The target is the molecular chaperone DnaK from Psychromonas.

Target sequence: MQAITAEQQQLLQQGLLAEFALLKEKVKTRLSISSKKNLNDLVEQIDSMSADTLISNLVHSESHSLNLYKLKIQSIDAALQGMELGLYGLCSDCEEDLDVDELFKNPTMQRCPECEIKYQKQKVKGFKL

Starting minibinder: SRIRTKMRFLKYYRKALRILEGHPDVQHKFRSAFRAQVASGSFDVRALDREFEARLDEIRNSQ

This is the structural model for those sequences.
Amino acid sequence: MQAITAEQQQLLQQGLLAEFALLKEKVKTRLSISSKKNLNDLVEQIDSMSADTLISNLVHSESHSLNLYKLKIQSIDAALQGMELGLYGLCSDCEEDLDVDELFKNPTMQRCPECEIKYQKQKVKGFKL
Amino acid sequence: SRIRTKMRFLKYYRKALRILEGHPDVQHKFRSAFRAQVASGSFDVRALDREFEARLDEIRNSQ
Repeated sequence: MQAITAEQQQLLQQGLLAEFALLKEKVKTRLSISSKKNLNDLVEQIDSMSADTLISNLVHSESHSLNLYKLKIQSIDAALQGMELGLYGLCSDCEEDLDVDELFKNPTMQRCPECEIKYQKQKVKGFKL
Repeated sequence: SRIRTKMRFLKYYRKALRILEGHPDVQHKFRSAFRAQVASGSFDVRALDREFEARLDEIRNSQ
């Protein structure tokens, strides 16, 4: 079985934390380019923000790039929460082990390929959250 | 069974939190309820659902 080891999870966690720090820098840069001066206080606080707090501050952004950063931060937060709860590396829908090689390619993967296909079909129909 | 309980709890939390987007103070209260459940080890989806409904009422009453 290809269950993730504690050492592999630690490597993935460090990579997710590094990507979160990089996303914080991208958010600060994008906000600094904005002509809105009331954002200076937000930029100064970003480094100390949790993912949840940063996501909340980006919810109504009109910027396409800020929305993309928000979505990536949401995916990272979900993965880190899974690690905290002992659920990382399991498909969220069928609970089977995810492929370790695929997790290293996509550390925020939540579903096995079959369940991902089902999820995307339901999402397109617009009936499910 | 313990994994399934935690998975249902986490999936519910994530869905509920996205519905509360745009309401940071309400989201903060909801995250606090989630963290309390994690700390206690209870993972009670029904208790989290009651908290979520209270947060929705809070938003409705603030409008």

All structures and binding outcomes here are computed predictions, not laboratory measurements.

The first step makes K11R+R14I in helix 1 of the binder. K11 lies against target S92, hydrogen-bonds to its backbone and forms a salt bridge with target D93, while R14 rests on target A78 and bonds to its backbone. Predicted affinity falls sharply relative to the parent, meaning the best design so far, which is replaced only when a variant improves on it. The variant cannot be placed reliably on the target. Isoleucine has no side-chain hydrogen-bond donor, which may matter, but either substitution could be responsible.

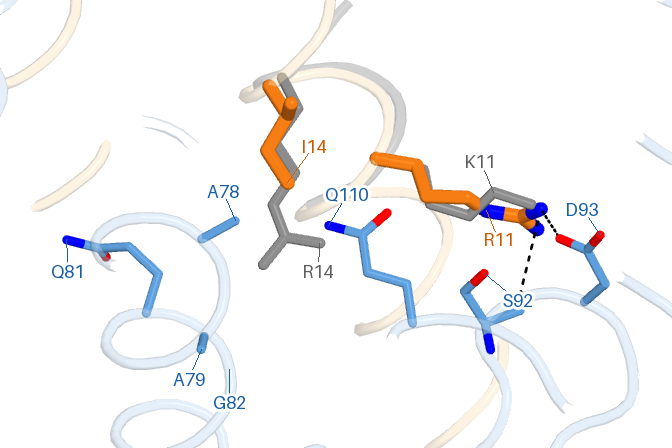
R14I and K11R near target A78, S92 and D93, with old side chains in gray, new ones in orange and target residues in blue. In every panel, a dashed line is a polar contact in that particular model; the text counts only contacts that most of the models share.

Step 2 makes L10G+K15M+R18Y. Binder L10 sits against target Q81, L85 and L87, K15 meets target L129, and R18 grazes target Q74. The variant is predicted to associate far less readily than the parent, and no dependable binding mode emerges. Glycine removes a hydrophobic side chain and tends to destabilize helices, so L10G is a plausible cause, though it is not tested alone.

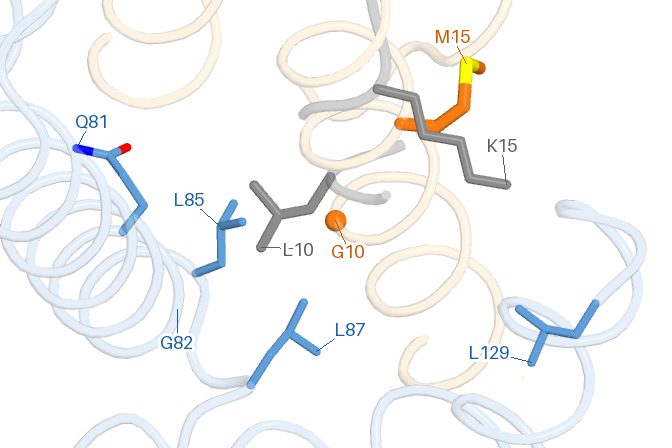
L10G and K15M with target Q81, L85, L87 and L129.

Step 3, K11R+G22L, changes the lysine facing target S92 and D93, along with a loop glycine that skims target V59 and H60. The variant is expected to bind less strongly. R11 keeps the backbone hydrogen bond to target S92 but loses the packing and the salt bridge, and L22 adds no firm contact. The lost charge pair may explain the decline, as may the loop's loss of a flexible glycine.

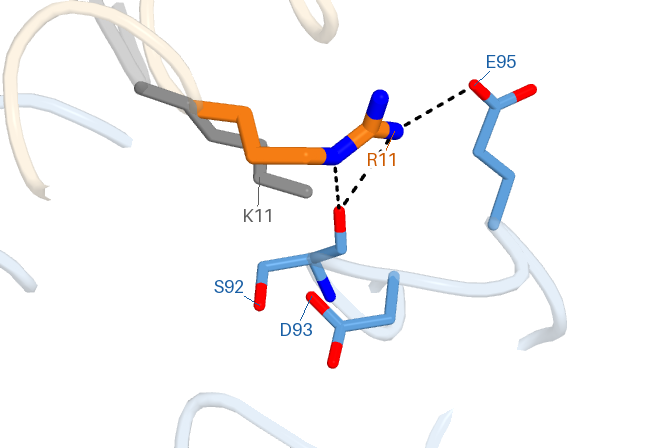
K11R beside target S92, D93 and E95.

Step 4 makes R4K+R18S. Binder R4 lies against target E95 and forms a salt bridge with it, whereas R18 only brushes target Q74. Modelled binding is about level with that of the parent, which is retained. K4 still touches target E95, without the salt bridge, and S18 makes no lasting contact. Neither that bridge nor the arginine at position 18 appears essential.

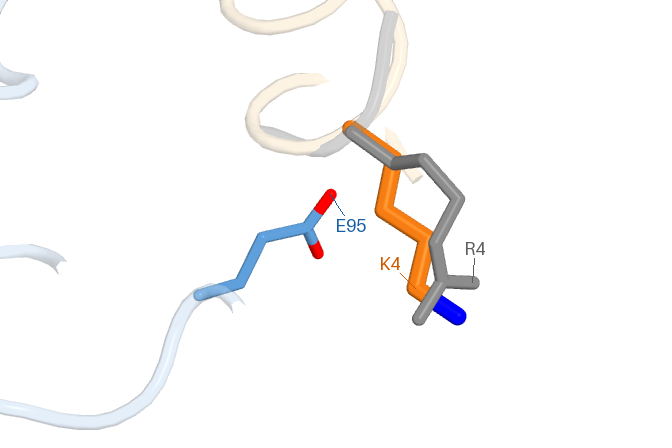
R4K beside target E95.

Step 5 makes R4M+E21K+Q27M. Binder R4 pairs with target E95, the loop residue E21 touches target V59 and hydrogen-bonds to target Q74, and Q27 in helix 2 bonds to target S56. Computed affinity drops steeply, leaving no trustworthy structure of the complex. Reversing a charge while making two polar side chains nonpolar may disturb too many contacts at once.

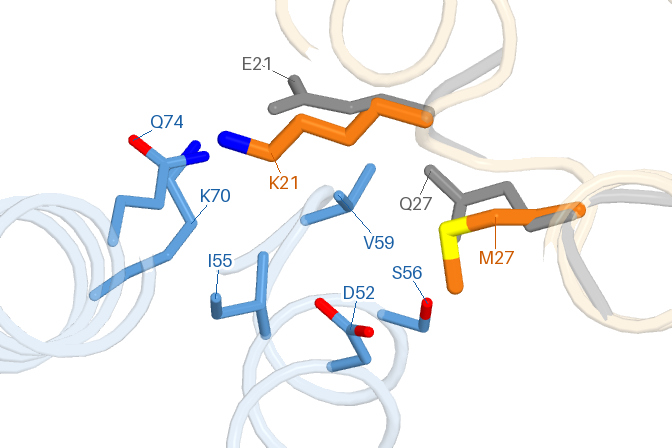
E21K and Q27M, superimposed on the parent's pose, near target S56, V59, K70 and Q74.

Step 6 makes K11A+Q27I+F43Y. Binder K11 engages target S92 and D93, Q27 bonds to target S56, and the loop residue F43 leans on target L85. The modelled variant associates much less readily than the parent. A11 loses hold of the target, I27 trades its hydrogen bond for contact with target D52, and Y43 stays on target L85. Binder Y13 and V38 gain contacts with target Q81 and E84, respectively, but these apparently cannot replace the lost polar interactions.

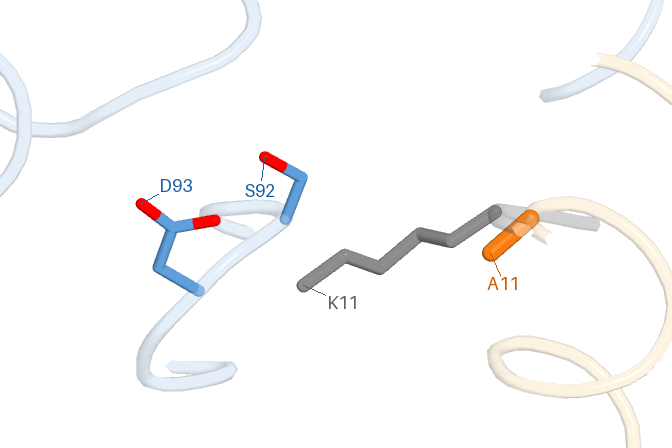
K11A beside target S92 and D93.

Step 7 makes M7V+R18N. Binder M7 reaches target L87 and S92, and R18 lies at the fringe near target Q74. The variant is predicted to bind far less strongly, and its position on the target is uncertain. Since serine at position 18 is tolerated in step 4, suspicion falls on the valine, which is shorter than methionine, branched near the backbone and less suited to a helix.

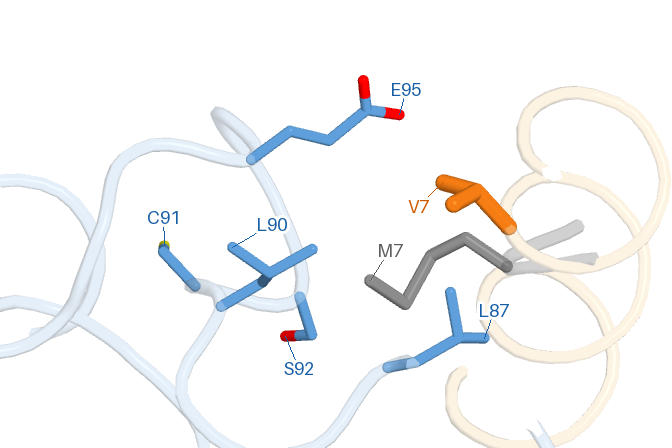
M7V among target L87, L90, S92 and E95.

Step 8 makes I3T+K6R+L10F. Binder I3 touches target L90, K6 rests on target L87 and bonds to the backbone of target L85, and L10 meets target Q81, L85 and L87. Predicted binding is much tighter, and this variant becomes the parent. F10 keeps the leucine's contacts and extends to target A78 and G82, small residues that leave room for a ring. T3 makes only glancing contacts, and R6 stays on target L87 without the hydrogen bond. Binder R14 moves its backbone bond from target A78 to Q74 and gains packing and a salt bridge with target D77. The fuller fit of F10 and the rearranged R14 likely drive the gain, although no substitution is isolated.

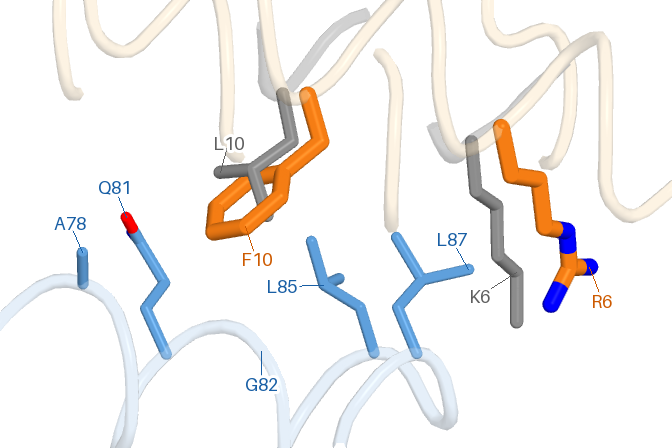
L10F and K6R with target A78, Q81, G82, L85 and L87.

Step 9 makes K11R+R14L+D57E. Binder K11 faces target S92 and D93, R14 now engages target Q74, D77, A78 and Q81, and D57 in helix 3 has no stable target contact. Predicted affinity decreases greatly. R11 bonds to the backbones of target S92 and D93 without a salt bridge, L14 merely grazes target A78 and Q110, and E57 stays out of contact. The binder shifts, gaining contacts with target H60, E95 and Y119 but losing its packing on target V59 and its bond to target S56. Loss of the polar network around R14 is the likeliest cause.

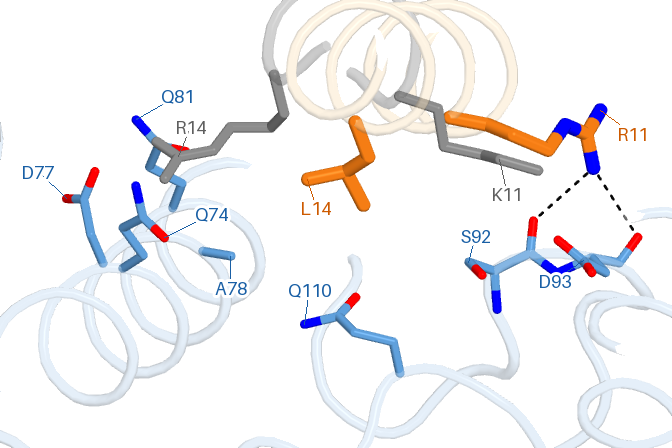
R14L and K11R with target Q74, D77, A78, S92 and D93.

Step 10 makes K11R+K15E+S32A. Binder K11 pairs with target D93, K15 bonds to the backbone of target L129, and S32 in helix 2 has no regular partner on the target. The variant is expected to associate less readily than the parent. R11 retains only the backbone bond to target S92, E15 lies against target F127, and A32 remains uninvolved. Binder R14 also loses its packing against target D77. The missing salt bridge and hydrogen bond may both contribute.

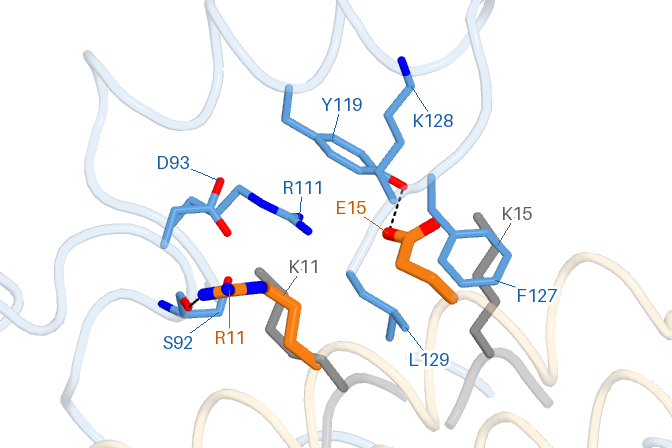
K11R and K15E with target S92, D93, F127 and L129.

Step 11 makes K15F+R18E+R31S. Binder K15 bonds to target L129, R18 skims target L71 and Q74, and R31 in helix 2 forms a salt bridge with target D52. The variant is computed to bind much less strongly, with no reliable placement. Removing three positive charges and adding a negative one plausibly suits this acidic site poorly, but the effects cannot be separated.

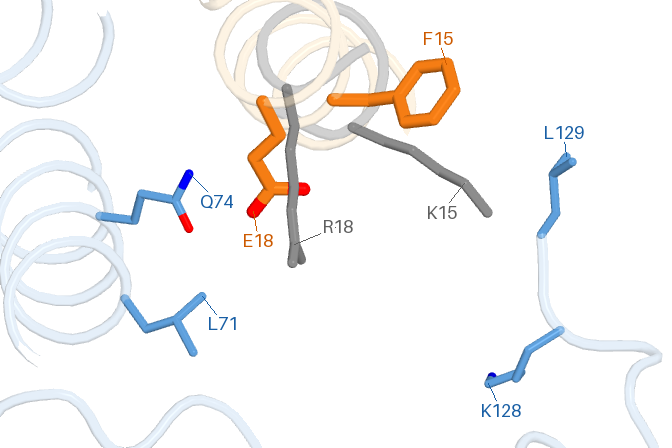
R18E and K15F, overlaid on the parent's pose, near target L71, Q74, K128 and L129.

Step 12, K11R+K15E, again replaces the lysines that engage target S92, D93 and L129. Modelled binding is far looser than the parent's. R11 keeps both the hydrogen bond and the salt bridge this time, and E15 touches target F127. Binder R14 loses its bond to target Q74 and its packing on target D77, and Q27 releases target S56. These losses may matter, but the contacts do not explain why the absence of S32A gives a larger decline than in step 10.

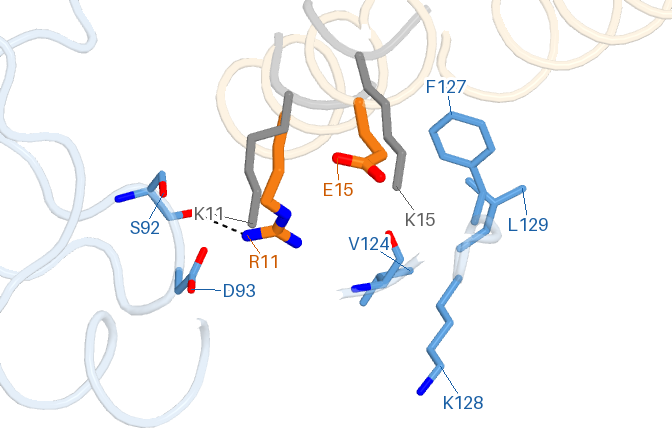
K11R and K15E near target S92, D93, V124 and F127.

Step 13 makes R4H+K11Y, replacing the binder residues that form salt bridges with target E95 and D93, respectively. Predicted affinity increases, and the variant becomes the parent. H4 touches and hydrogen-bonds to target E95, Y11 lies against target S92 and Q110, and binder M7 gains contact with target E95. Both salt bridges are gone, which suggests that a ring's broad packing surface can outweigh an exposed charge pair. The gain belongs to the two substitutions together.

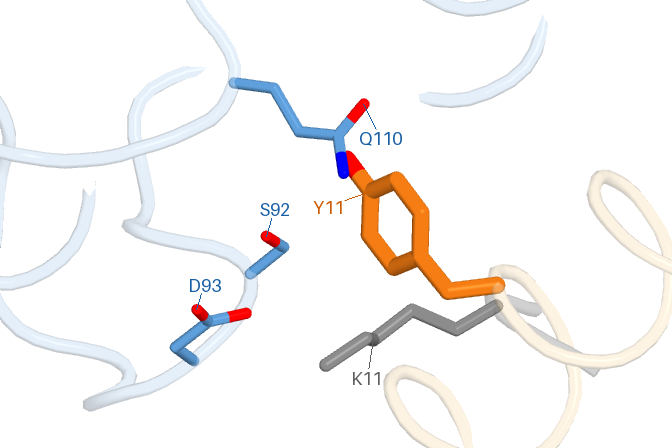
K11Y with target S92, D93 and Q110.

Step 14 makes T3Y+H4T+F10T. Binder T3 brushes target L87, L90 and E95, H4 bonds to target E95, and F10 covers target A78, Q81, G82, L85 and L87. The variant is predicted to associate far less readily than the parent. It docks differently, with Y3 and T4 making no stable contact and T10 touching only target L87. A small polar threonine probably cannot fill the space left by the ring.

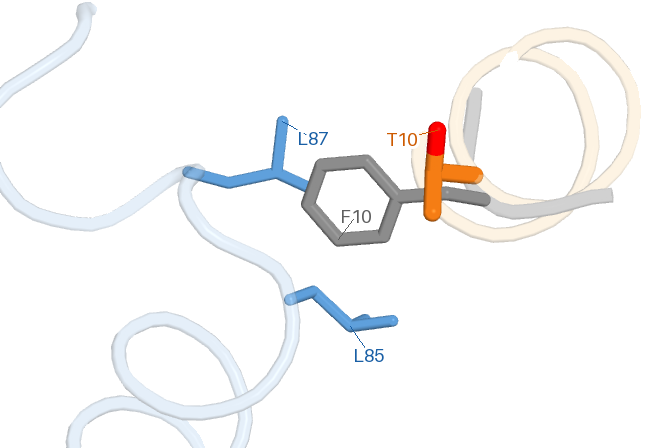
F10T near target L85 and L87, with the parent superimposed on the variant's pose.

Step 15 makes T3R+F10D+Q27I. Binder T3 lies loosely near target L90, F10 fills the patch around target G82, and Q27 bonds to target S56. The variant is expected to bind much less strongly. R3 reaches target L90, D10 bonds to target Q81 while touching target L85 and L87, and I27 only grazes target S56. The binder shifts: R6 gains a backbone bond to target L85, but Y11 loses its packing and R14 its bond to target Q74. Placing a carboxylate against leucines is likely costly, because it must shed water.

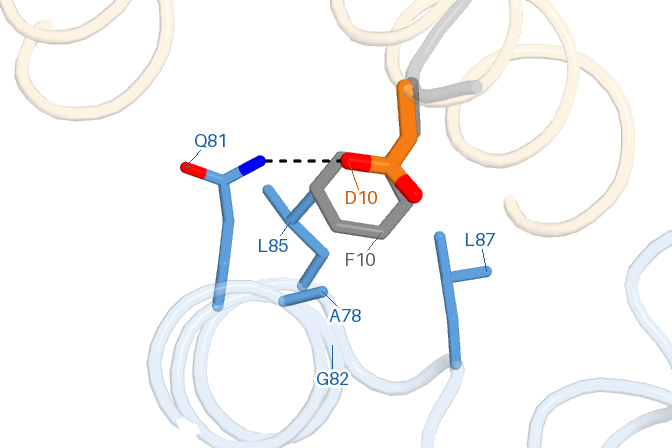
F10D among target A78, Q81, G82, L85 and L87.

Step 16 makes T3L+R6V+M7F. Binder T3 touches the target lightly, R6 rests on target L87, and M7 fits among target L87, L90, S92 and E95. Computed binding is far looser than the parent's, and no credible complex results. A rigid ring may not fit where flexible methionine does, although valine at position 6 could also weaken the helix.

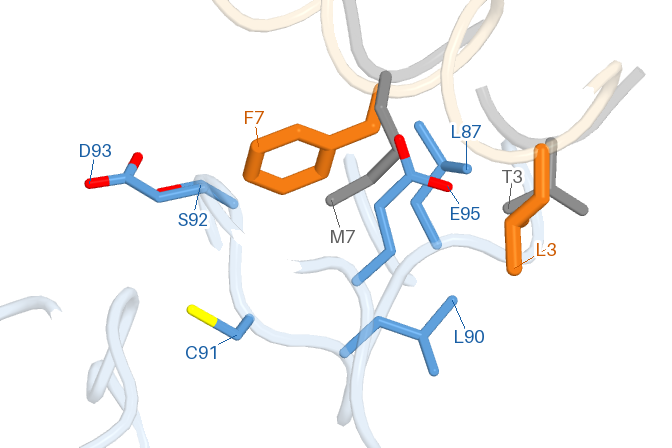
M7F and T3L, placed on the parent's pose, near target L87, L90, S92 and E95.

Step 17 makes H4N+Q27A+F34K. Binder H4 bonds to target E95, Q27 bonds to target S56, and F34 in helix 2 lies against target Q81. Predicted affinity falls greatly, and the binding geometry is unresolved. Alanine cannot keep the hydrogen bond and lysine puts a charge in place of an aromatic surface, so both may contribute.

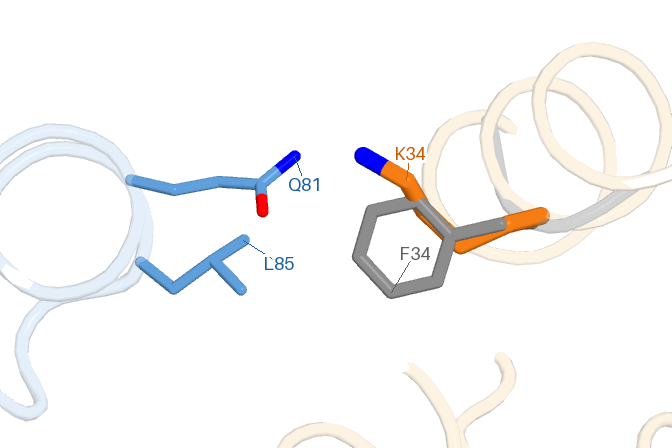
F34K, overlaid on the parent's pose, beside target Q81 and L85.

The best design comes from step 13. It carries I3T+R4H+K6R+L10F+K11Y and is predicted to bind far more strongly than the starting minibinder.

Final sequence: SRTHTRMRFFYYYRKALRILEGHPDVQHKFRSAFRAQVASGSFDVRALDREFEARLDEIRNSQ

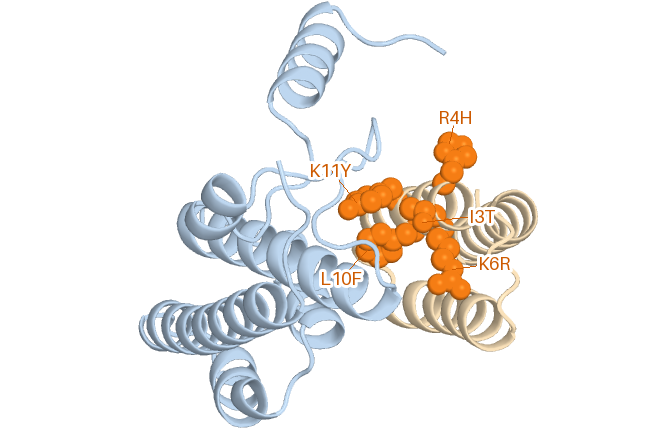
The final complex, with the target in pale blue, the binder in pale orange and the side chains that differ from the start as orange spheres.

The predictions favor a binder whose first helix presents phenylalanine at position 10 to target A78, Q81, G82, L85 and L87, with a flexible methionine at 7 among target L87, L90, S92 and E95. They favor tyrosine at 11 against target S92 and Q110, together with histidine at 4 bonding to target E95, and arginine at 14 to link target Q74, D77 and Q81. Binder F34, V38 and F43 extend the packing around target Q81 and L85. At the polar edge, the favored design pairs binder E21 with target K70 and Q74, Q27 with target S56, and R31 with target D52.

Because the substitutions come in groups, the cautions are inferences. The predictions disfavor small or charged residues at binder position 10, valine or phenylalanine at 7, arginine or alanine at 11, nonpolar residues at 14 or 27, and replacement of the lysine at 15.